Mutating a nanobody against a glutaredoxin-like protein

The target was glutaredoxin-like protein C5orf63 homolog isoform X1 from Gigantopelta aegis, possibly just one domain of it. The binder was a 114-residue nanobody, numbered here sequentially rather than by an antibody scheme.

Target sequence: MGLFKCIMVTAVSVRVITRRVRIISRLFCHKSSNSTRRLPTVTLYTKHPCSLCDDAKHQLKPFSNRFHLEEVDITDPENKHWFEKYCYDIPVFHFEGKFLMKHKVNLQDFESALTKFETLSEQLNG

Starting nanobody: QVQLVETGGGLVQPGGSLRLSCTASGFSFEFYYITWYRQAPGKQRELVAVISAGGGGPNYTDSVRGRFTISRDNTKNMVYLQMNSLKPEDTAVYYCNVFLDDSWGQGTQVTVSS

The two are predicted to dock like this:
């Protein structure tokens, strides 16, 4: 979720030299004050109800502006593979597809993964 | 554990092209952020290119931008690195990996020499 606010501004430049007037219209995109890099996707494998899953989500709220949360309900029929894999392990978190943690949130591992992703993104944009 | 296999390396002249392939056994790439790294003799492993799951666009380090193209084919469970306009500086062992995985495969050697 990046919010780039493009403000289209036509710049009219009038140069009056002797007997001619030239109008130059330019289109520019003005990004909002904070350019936003792509946020990493964190996937929570869960079900409803799941109090441990709710507690885990609550613990990650301080980082909510640094990742995008996707939830996968393992009880949905289309998610049979995940049900078979994780039904005794939820909540399970993947970070950009890679298993990260289960049962309880490990804040140190989570913030380390965020920092590694952010560092990689800087290297690519640098 | 994630197990990835890199293939497609070889010896090529400057200006030539190679296509590297990355595949996995035992899991689907569909949901993974896949990276290519390379390591030249005596240097640290360095990031080359990335491709995200689902639709995030590919991205590249400056030294390869415009010459290398990363792509994926989820139906074949493959990630590719097309390398064009190769230079001697591109000589390295190339590795693909899942982001955050500390395990590395054998890699594939790319040698650019006349």
């Amino acid at each position: 979720m990046g919010l780039f606010k493009c403000i289209m501004v036509t710049a009219v430049s009038v140069r009056v030299i002797t007997r001619r007037v030239r109008i130059i219209s330019r289109l520019f995109c003005h990004k909002s004050s904070n350019s936003t890099r792509r946020l990493p996707t964190v996937t929570l494998y869960t079900k409803h109800p799941c109090s441990l899953c709710d507690d885990a989500k609550h613990q990650l709220k301080p980082f909510s502006n640094r990742f995008h949360l996707e939830e996968v309900d393992i009880t949905d029929p289309e998610n049979k593979h995940w049900f078979e894999k994780y039904c005794y392990d939820i909540p399970v978190f993947h970070f950009e597809g890679k298993f990260l943690m289960k049962h309880k949130v490990n804040l140190q591992d989570f913030e380390s993964a965020l920092t590694k992703f952010e560092t990689l993104s800087e290297q690519l944009n640098g | 554990q994630v197990q990835l296999v890199e293939t497609g390396g070889g010896l090529v002249q400057p200006g030539g092209s190679l296509r590297l392939s990355c595949t996995a056994s035992g899991f689907s790439f569909e949901f993974y952020y896949i990276t290519w790294y390379r390591q030249a003799p005596g240097k640290q492993r360095e990031l080359v290119a990335v491709i995200s799951a689902g639709g995030g666009g590919p991205n590249y380090t400056d030294s390869v931008r415009g010459r290398f193209t990363i792509s994926r084919d989820n139906t074949k469970n493959m990630v590719y690195l097309q390398m064009n306009s190769l230079k001697p500086e591109d000589t390295a062992v190339y590795y693909c990996n899942v982001f955050l995985d500390d395990s590395w495969g054998q890699g594939t050697q790319v040698t650019v020499s006349s």

The site on the target combined a helical stretch (Ala113, Lys116, Phe117, Leu120, Gln123, Leu124), the strand residues Phe95 and Lys98, and the loop residues Glu96 and Gly97. The nanobody met it with its three binding loops, CDR1 to CDR3, and part of its framework. Every structure and outcome here was computed, and none was measured in a lab. Each mutant was built on the best design so far, the incumbent, and compared with it.

Against the target, mutating the nanobody's phenylalanine 99 to asparagine made for a far worse predicted binder. From CDR3, Phe99 had rested against the target's Phe95, Lys116, Phe117 and Leu120, while the mutant could not be placed reliably. A small polar amide was probably a poor match for so greasy a patch.

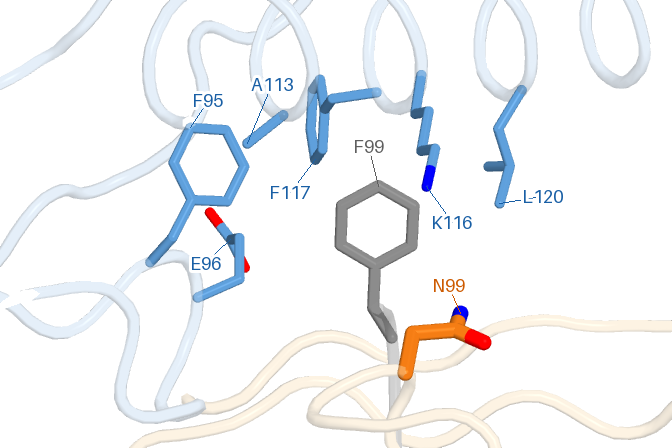
Phenylalanine 99 to asparagine, laid onto the earlier pose near target Phe95, Phe117 and Leu120, with the old side chain gray, the new one orange and target residues blue. Throughout, dashed lines are the polar contacts of just the one model drawn; the text follows the consensus of the predictions, so the two can differ.

With asparagine 59 to tryptophan, phenylalanine 99 to alanine and leucine 100 to isoleucine, predicted binding dropped steeply. The binder's Asn59, in CDR2, had touched target Leu124, and Leu100, in CDR3, had met target Phe95, Ala113 and Lys116. No trustworthy pose remained. Losing the ring at 99 was a plausible cause, though the mutations were not separated.

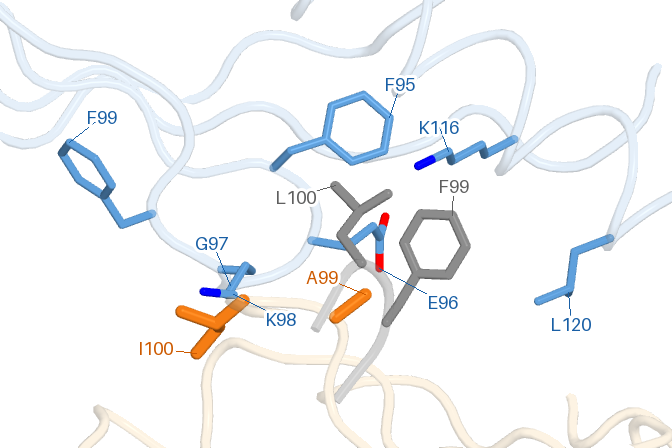
Phenylalanine 99 to alanine and leucine 100 to isoleucine, laid onto the earlier pose near target Phe95, Lys116 and Leu120.

The mutant carrying phenylalanine 31 to leucine, tyrosine 32 to asparagine and leucine 100 to glycine was predicted to bind far less strongly than the incumbent. In CDR1, Phe31 had grazed target Glu96 and Gly97, and Tyr32 had lain against Gly97 and Lys98. Shrinking both while deleting the Leu100 side chain removed much nonpolar surface, perhaps why the pose became uncertain.

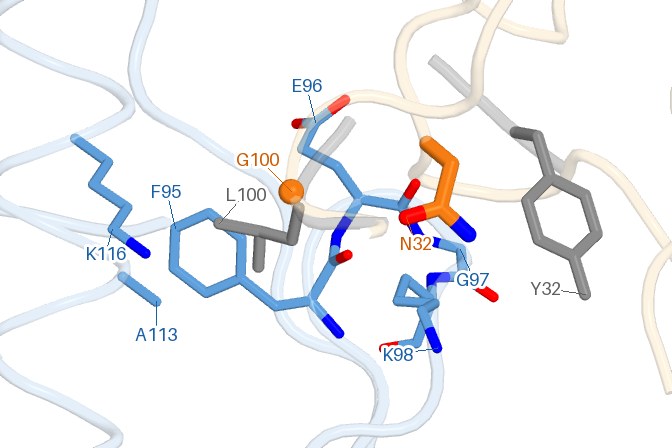
Leucine 100 to glycine and tyrosine 32 to asparagine, laid onto the earlier pose near target Phe95, Gly97 and Lys98.

Tyrosine 32 to phenylalanine made for a better predicted binder, which became the incumbent. The ring still lay against target Gly97 and Lys98, so the contacts did not explain the gain. An exposed glycine backbone and the carbon stem of a lysine can both accommodate a flat ring, and the hydroxyl was apparently dispensable.

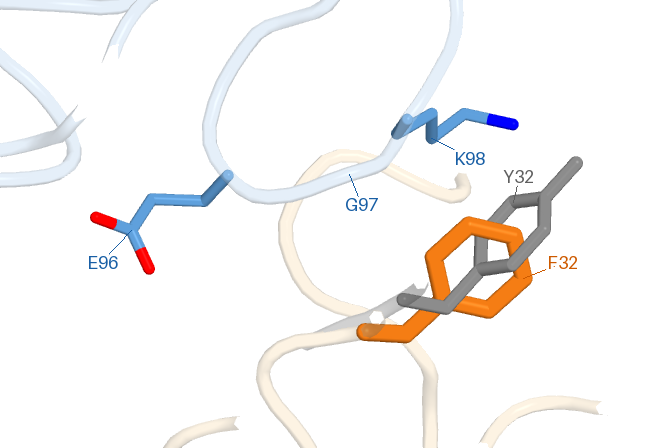
Tyrosine 32 to phenylalanine, beside target Glu96, Gly97 and Lys98.

Given phenylalanine 99 to tyrosine, computed binding fell sharply. One added hydroxyl turned a snug fit against target Phe95, Lys116, Phe117 and Leu120 into an unreliable pose. The patch may have lacked either room or a hydrogen-bonding partner for it.

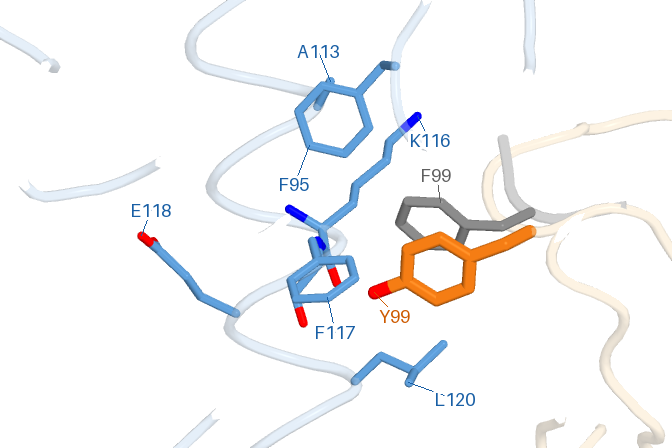
Phenylalanine 99 to tyrosine, laid onto the earlier pose near target Phe95, Phe117 and Leu120.

Combining phenylalanine 32 to glycine, valine 98 to threonine and phenylalanine 99 to methionine gave a mutant expected to bind much less strongly than the incumbent. The binder's Val98, in CDR3, had joined Phe32 against the target's Lys98. With both rings gone and the valine made polar, no dependable arrangement emerged, and the blame could not be divided.

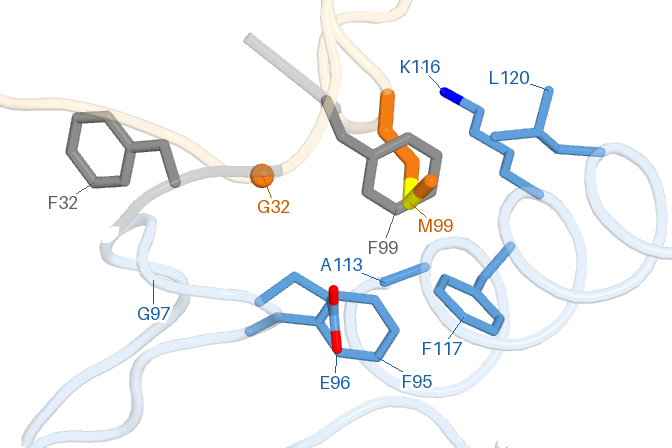
Phenylalanine 99 to methionine and phenylalanine 32 to glycine, near target Phe95, Gly97 and Phe117.

Tyrosine 33 to arginine, glycine 56 to tyrosine and leucine 100 to valine together made for a far worse predicted binder. Tyr33, in CDR1, had covered target Phe117 and Leu120, whereas Gly56, in CDR2, had no lasting contact. The mutant's placement was uncertain. Putting a charge on a hydrophobic surface could have contributed, as could shortening Leu100, which by now also reached target Lys98.

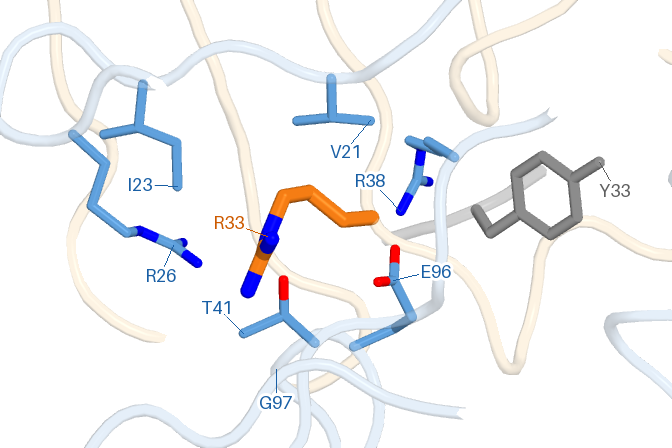
Tyrosine 33 to arginine, with target Arg38, Glu96 and Gly97.

Predicted binding dropped heavily with threonine 35 to serine. Both versions of this CDR1 residue only brushed target Leu120, but the nanobody shifted and its Val50 lost contact with that leucine. The missing methyl group may have supported neighbouring side chains.

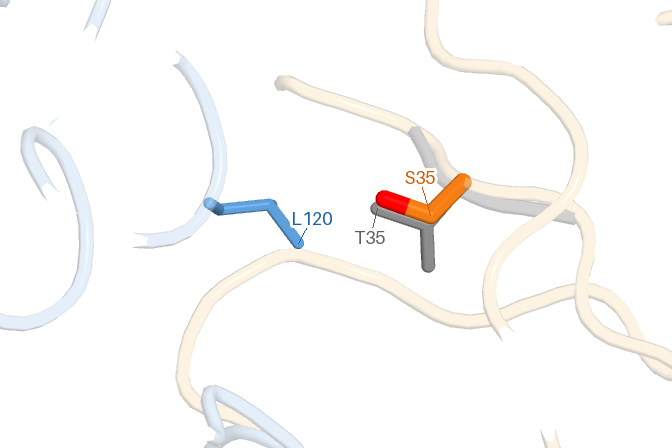
Threonine 35 to serine near target Leu120, with the old binder laid onto the new pose.

The mutant with serine 28 to threonine, phenylalanine 31 to tyrosine and glycine 55 to asparagine was predicted to bind more strongly than the incumbent, and replaced it. Positions 28 in CDR1 and 55 in CDR2 had no persistent target contact before or after, and Tyr31 skimmed target Glu96 and Gly97 as Phe31 had. Nothing there explained the gain or singled out one mutation.

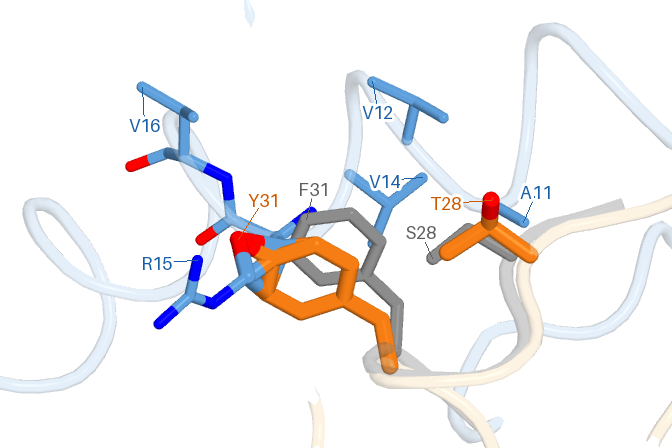
Phenylalanine 31 to tyrosine and serine 28 to threonine near target Val14, Arg15 and Val16, with the old binder laid onto the new pose.

Tyrosine 33 to proline made for a much poorer binder in the predictions. Tyr33 had formed a backbone-to-backbone hydrogen bond with target Glu96 and leaned on Glu96, Phe117 and Leu120. Proline lacks both the aromatic ring and a backbone hydrogen to donate, which may explain why no convincing pose was found.

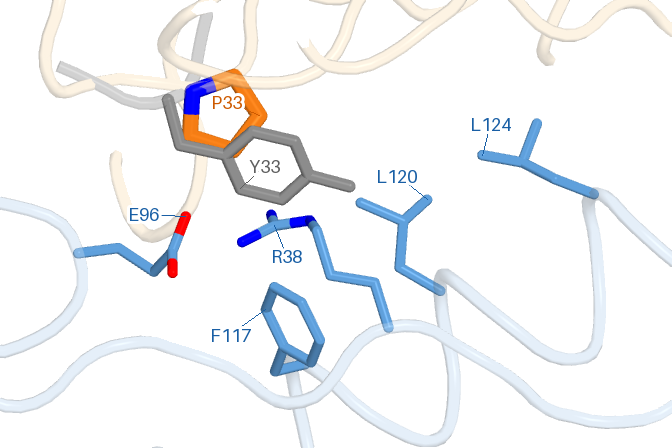
Tyrosine 33 to proline, near target Glu96, Phe117 and Leu120.

With leucine 100 to alanine, modelled binding fell a long way. Leucine had spanned target Phe95, Lys98, Ala113 and Lys116, while alanine, in a shifted pose, made only a backbone hydrogen bond to Lys98. That bond apparently could not replace the nonpolar packing.

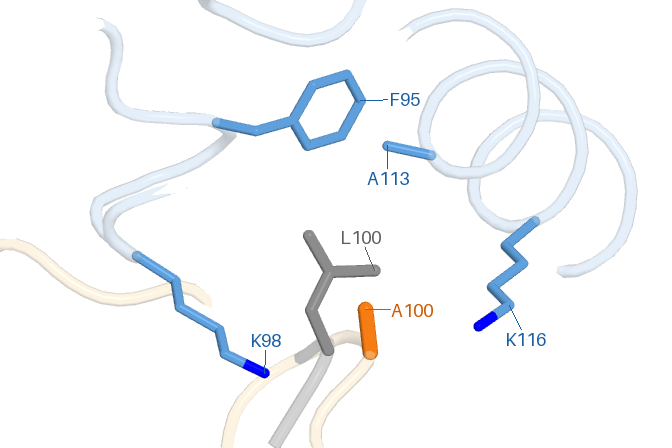
Leucine 100 to alanine, among target Phe95, Lys98, Ala113 and Lys116.

A mutant combining threonine 28 to isoleucine, tyrosine 31 to asparagine and phenylalanine 32 to tyrosine was expected to bind about as strongly as the incumbent, which stayed. Ile28 remained clear of the target, Asn31 added a glancing contact with target Trp82, and Tyr32 kept the ring on Gly97 and Lys98. Since phenylalanine had earlier beaten tyrosine at 32, opposing effects may have cancelled.

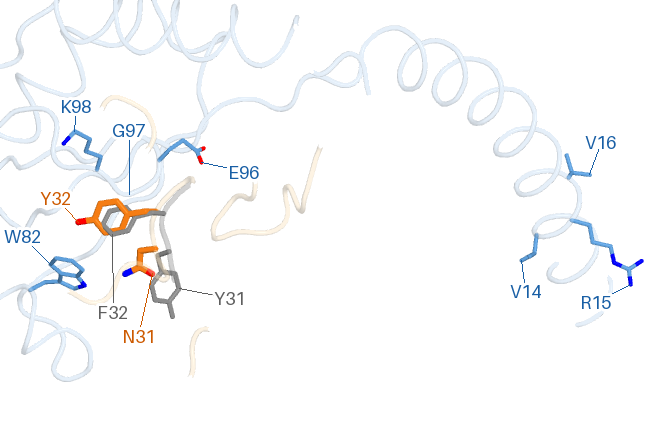
Phenylalanine 32 to tyrosine and tyrosine 31 to asparagine, near target Trp82, Gly97 and Lys98.

Phenylalanine 32 to isoleucine, asparagine 55 to glycine and phenylalanine 99 to leucine made for a far weaker predicted binder. The rings that had met target Gly97 and Lys98 and the patch around Phe117 became branched chains, and the pose was no longer credible. This hinted that greasiness alone was insufficient, although no mutation was isolated.

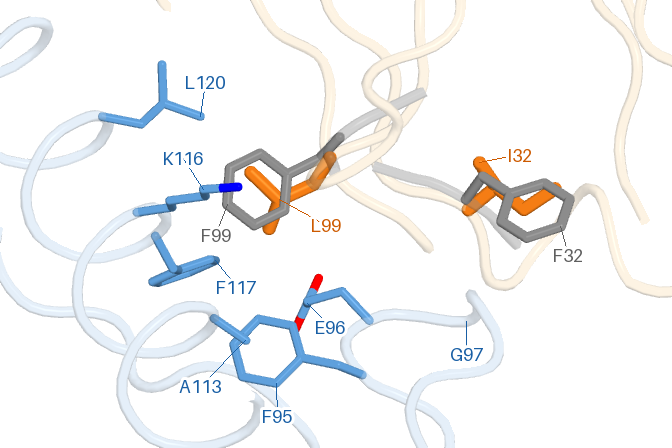
Phenylalanine 99 to leucine and phenylalanine 32 to isoleucine, near target Phe95, Gly97 and Phe117.

Given tyrosine 31 to methionine, phenylalanine 32 to arginine and phenylalanine 99 to tryptophan, predicted binding plunged. The nanobody could not be positioned with any certainty. Arginine would have put a positive charge beside target Lys98, and tryptophan may have been too bulky for the space between target Phe95 and the helix.

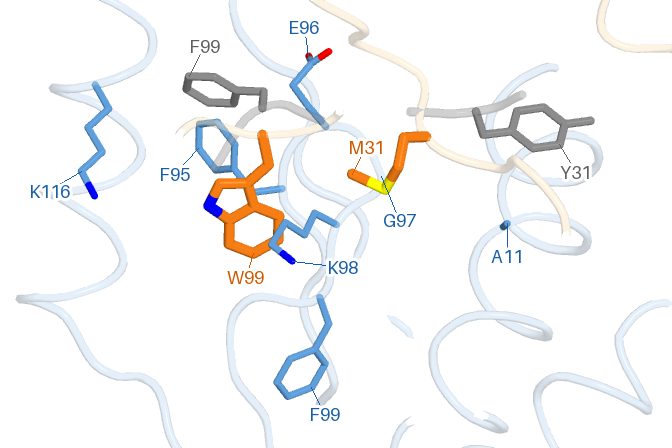
Phenylalanine 99 to tryptophan and tyrosine 31 to methionine, laid onto the earlier pose near target Phe95, Glu96 and Lys116.

The asparagine 55 to tyrosine mutant was computed to bind about as strongly as the incumbent and was not kept. Where asparagine had made no regular contact, the longer side chain just reached target Arg38, Thr41 and His68. Such light touches seemed to add little.

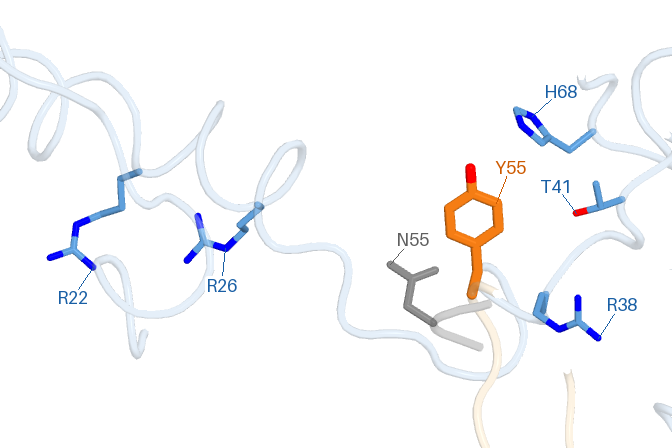
Asparagine 55 to tyrosine, near target Arg38, Thr41 and His68.

Serine 52 to threonine made for a worse predicted binder. In CDR2, Ser52 had lightly touched target Arg38 and Glu96, and threonine kept only the former. Its extra methyl may have fitted awkwardly at this polar edge, though such faint contacts were thin evidence.

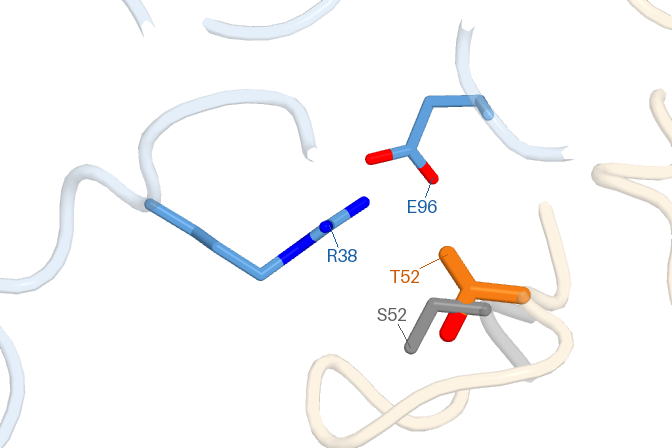
Serine 52 to threonine, beside target Arg38 and Glu96.

Computed binding dropped greatly with glutamate 30 to leucine, glycine 54 to tyrosine and phenylalanine 99 to isoleucine. Position 30, in CDR1, stayed off the target, while Tyr54, in CDR2, newly met target Thr41 and Glu96. The pose moved, adding hydrogen bonds from binder Ser52 to target Glu96 and from the binder's Leu100 backbone to target Lys98. Ile99 kept target Phe117 and Leu120 but lost Phe95 and Lys116, a loss that may have outweighed those additions.

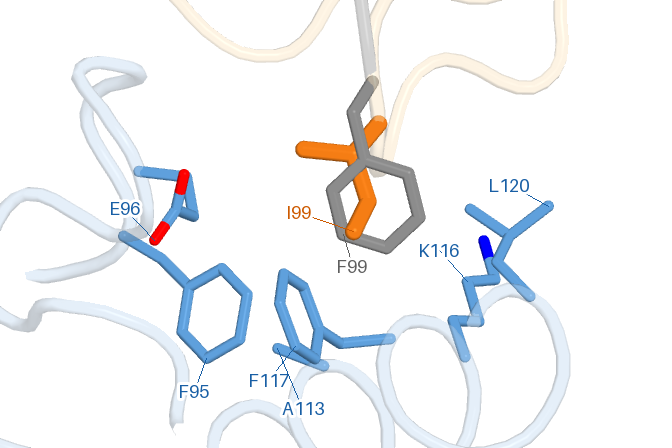
Phenylalanine 99 to isoleucine, near target Phe95, Lys116, Phe117 and Leu120.

The asparagine 59 to leucine mutant was predicted to bind far less strongly than the incumbent. Leucine kept target Leu124 and reached Asn125, which in a shifted pose also hydrogen-bonded with the binder's Tyr60 and Asp62. However, framework Arg65 lost its hydrogen bond to the target's Leu124 backbone, and binder Leu100 left target Lys98. Gains at the helix end seemed to come at the expense of the original fit.

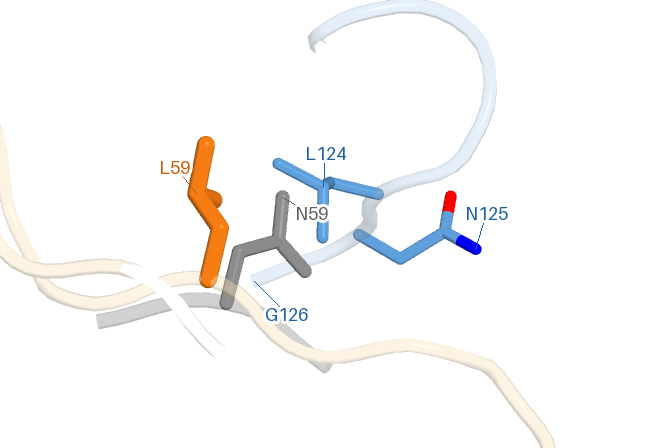
Asparagine 59 to leucine, beside target Leu124 and Asn125.

Tyrosine 31 to serine made for a better predicted binder and a new incumbent. Serine grazed target Glu96 and Gly97 just as tyrosine had, leaving the gain unexplained by contacts. This peripheral position evidently did not need a ring.

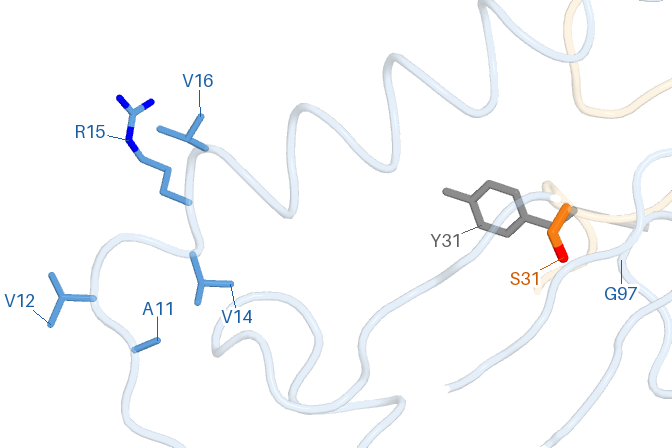
Tyrosine 31 to serine, near target Val14, Arg15 and Gly97.

That mutant was the best overall, with a confidently modelled interface and far better predicted binding than the start. It carried serine 28 to threonine, phenylalanine 31 to serine, tyrosine 32 to phenylalanine and glycine 55 to asparagine.

Final nanobody: QVQLVETGGGLVQPGGSLRLSCTASGFTFESFYITWYRQAPGKQRELVAVISAGNGGPNYTDSVRGRFTISRDNTKNMVYLQMNSLKPEDTAVYYCNVFLDDSWGQGTQVTVSS

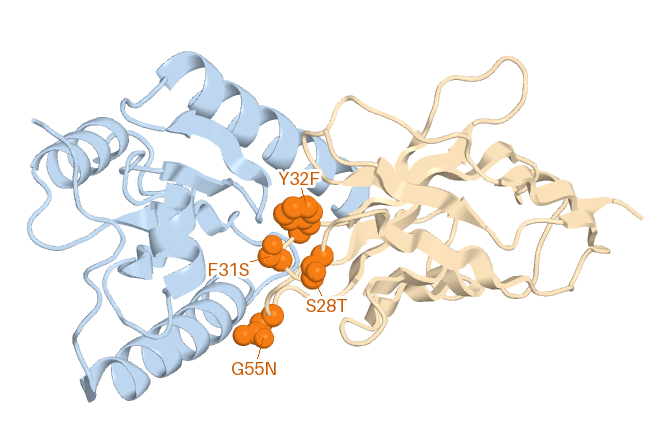
The whole final complex, with the target pale blue, the binder pale orange and side chains that differ from the start as orange spheres.

Against this target, the predictions favored a hydrophobic centre: binder Phe99 against target Phe95, Lys116, Phe117 and Leu120, Leu100 filling the adjoining space by Ala113, and Tyr33 covering Phe117 and Leu120 while its backbone bonded to Glu96. They preferred a plain aromatic ring at binder position 32, over target Gly97 and Lys98, with binder Val98 and Asp101 also meeting that lysine. The binder's Leu47, Val50 and Asn59 covered target Leu124. Gains came from modest changes around this centre, including a small polar serine at 31.

The predictions argued against replacing Phe99, even with tyrosine, and against shrinking Leu100 or putting proline at 33. They also disfavored seemingly mild swaps at Thr35 and Ser52, and leucine at 59. New contacts at the rim brought no predicted benefit in mutants that lost packing at the centre.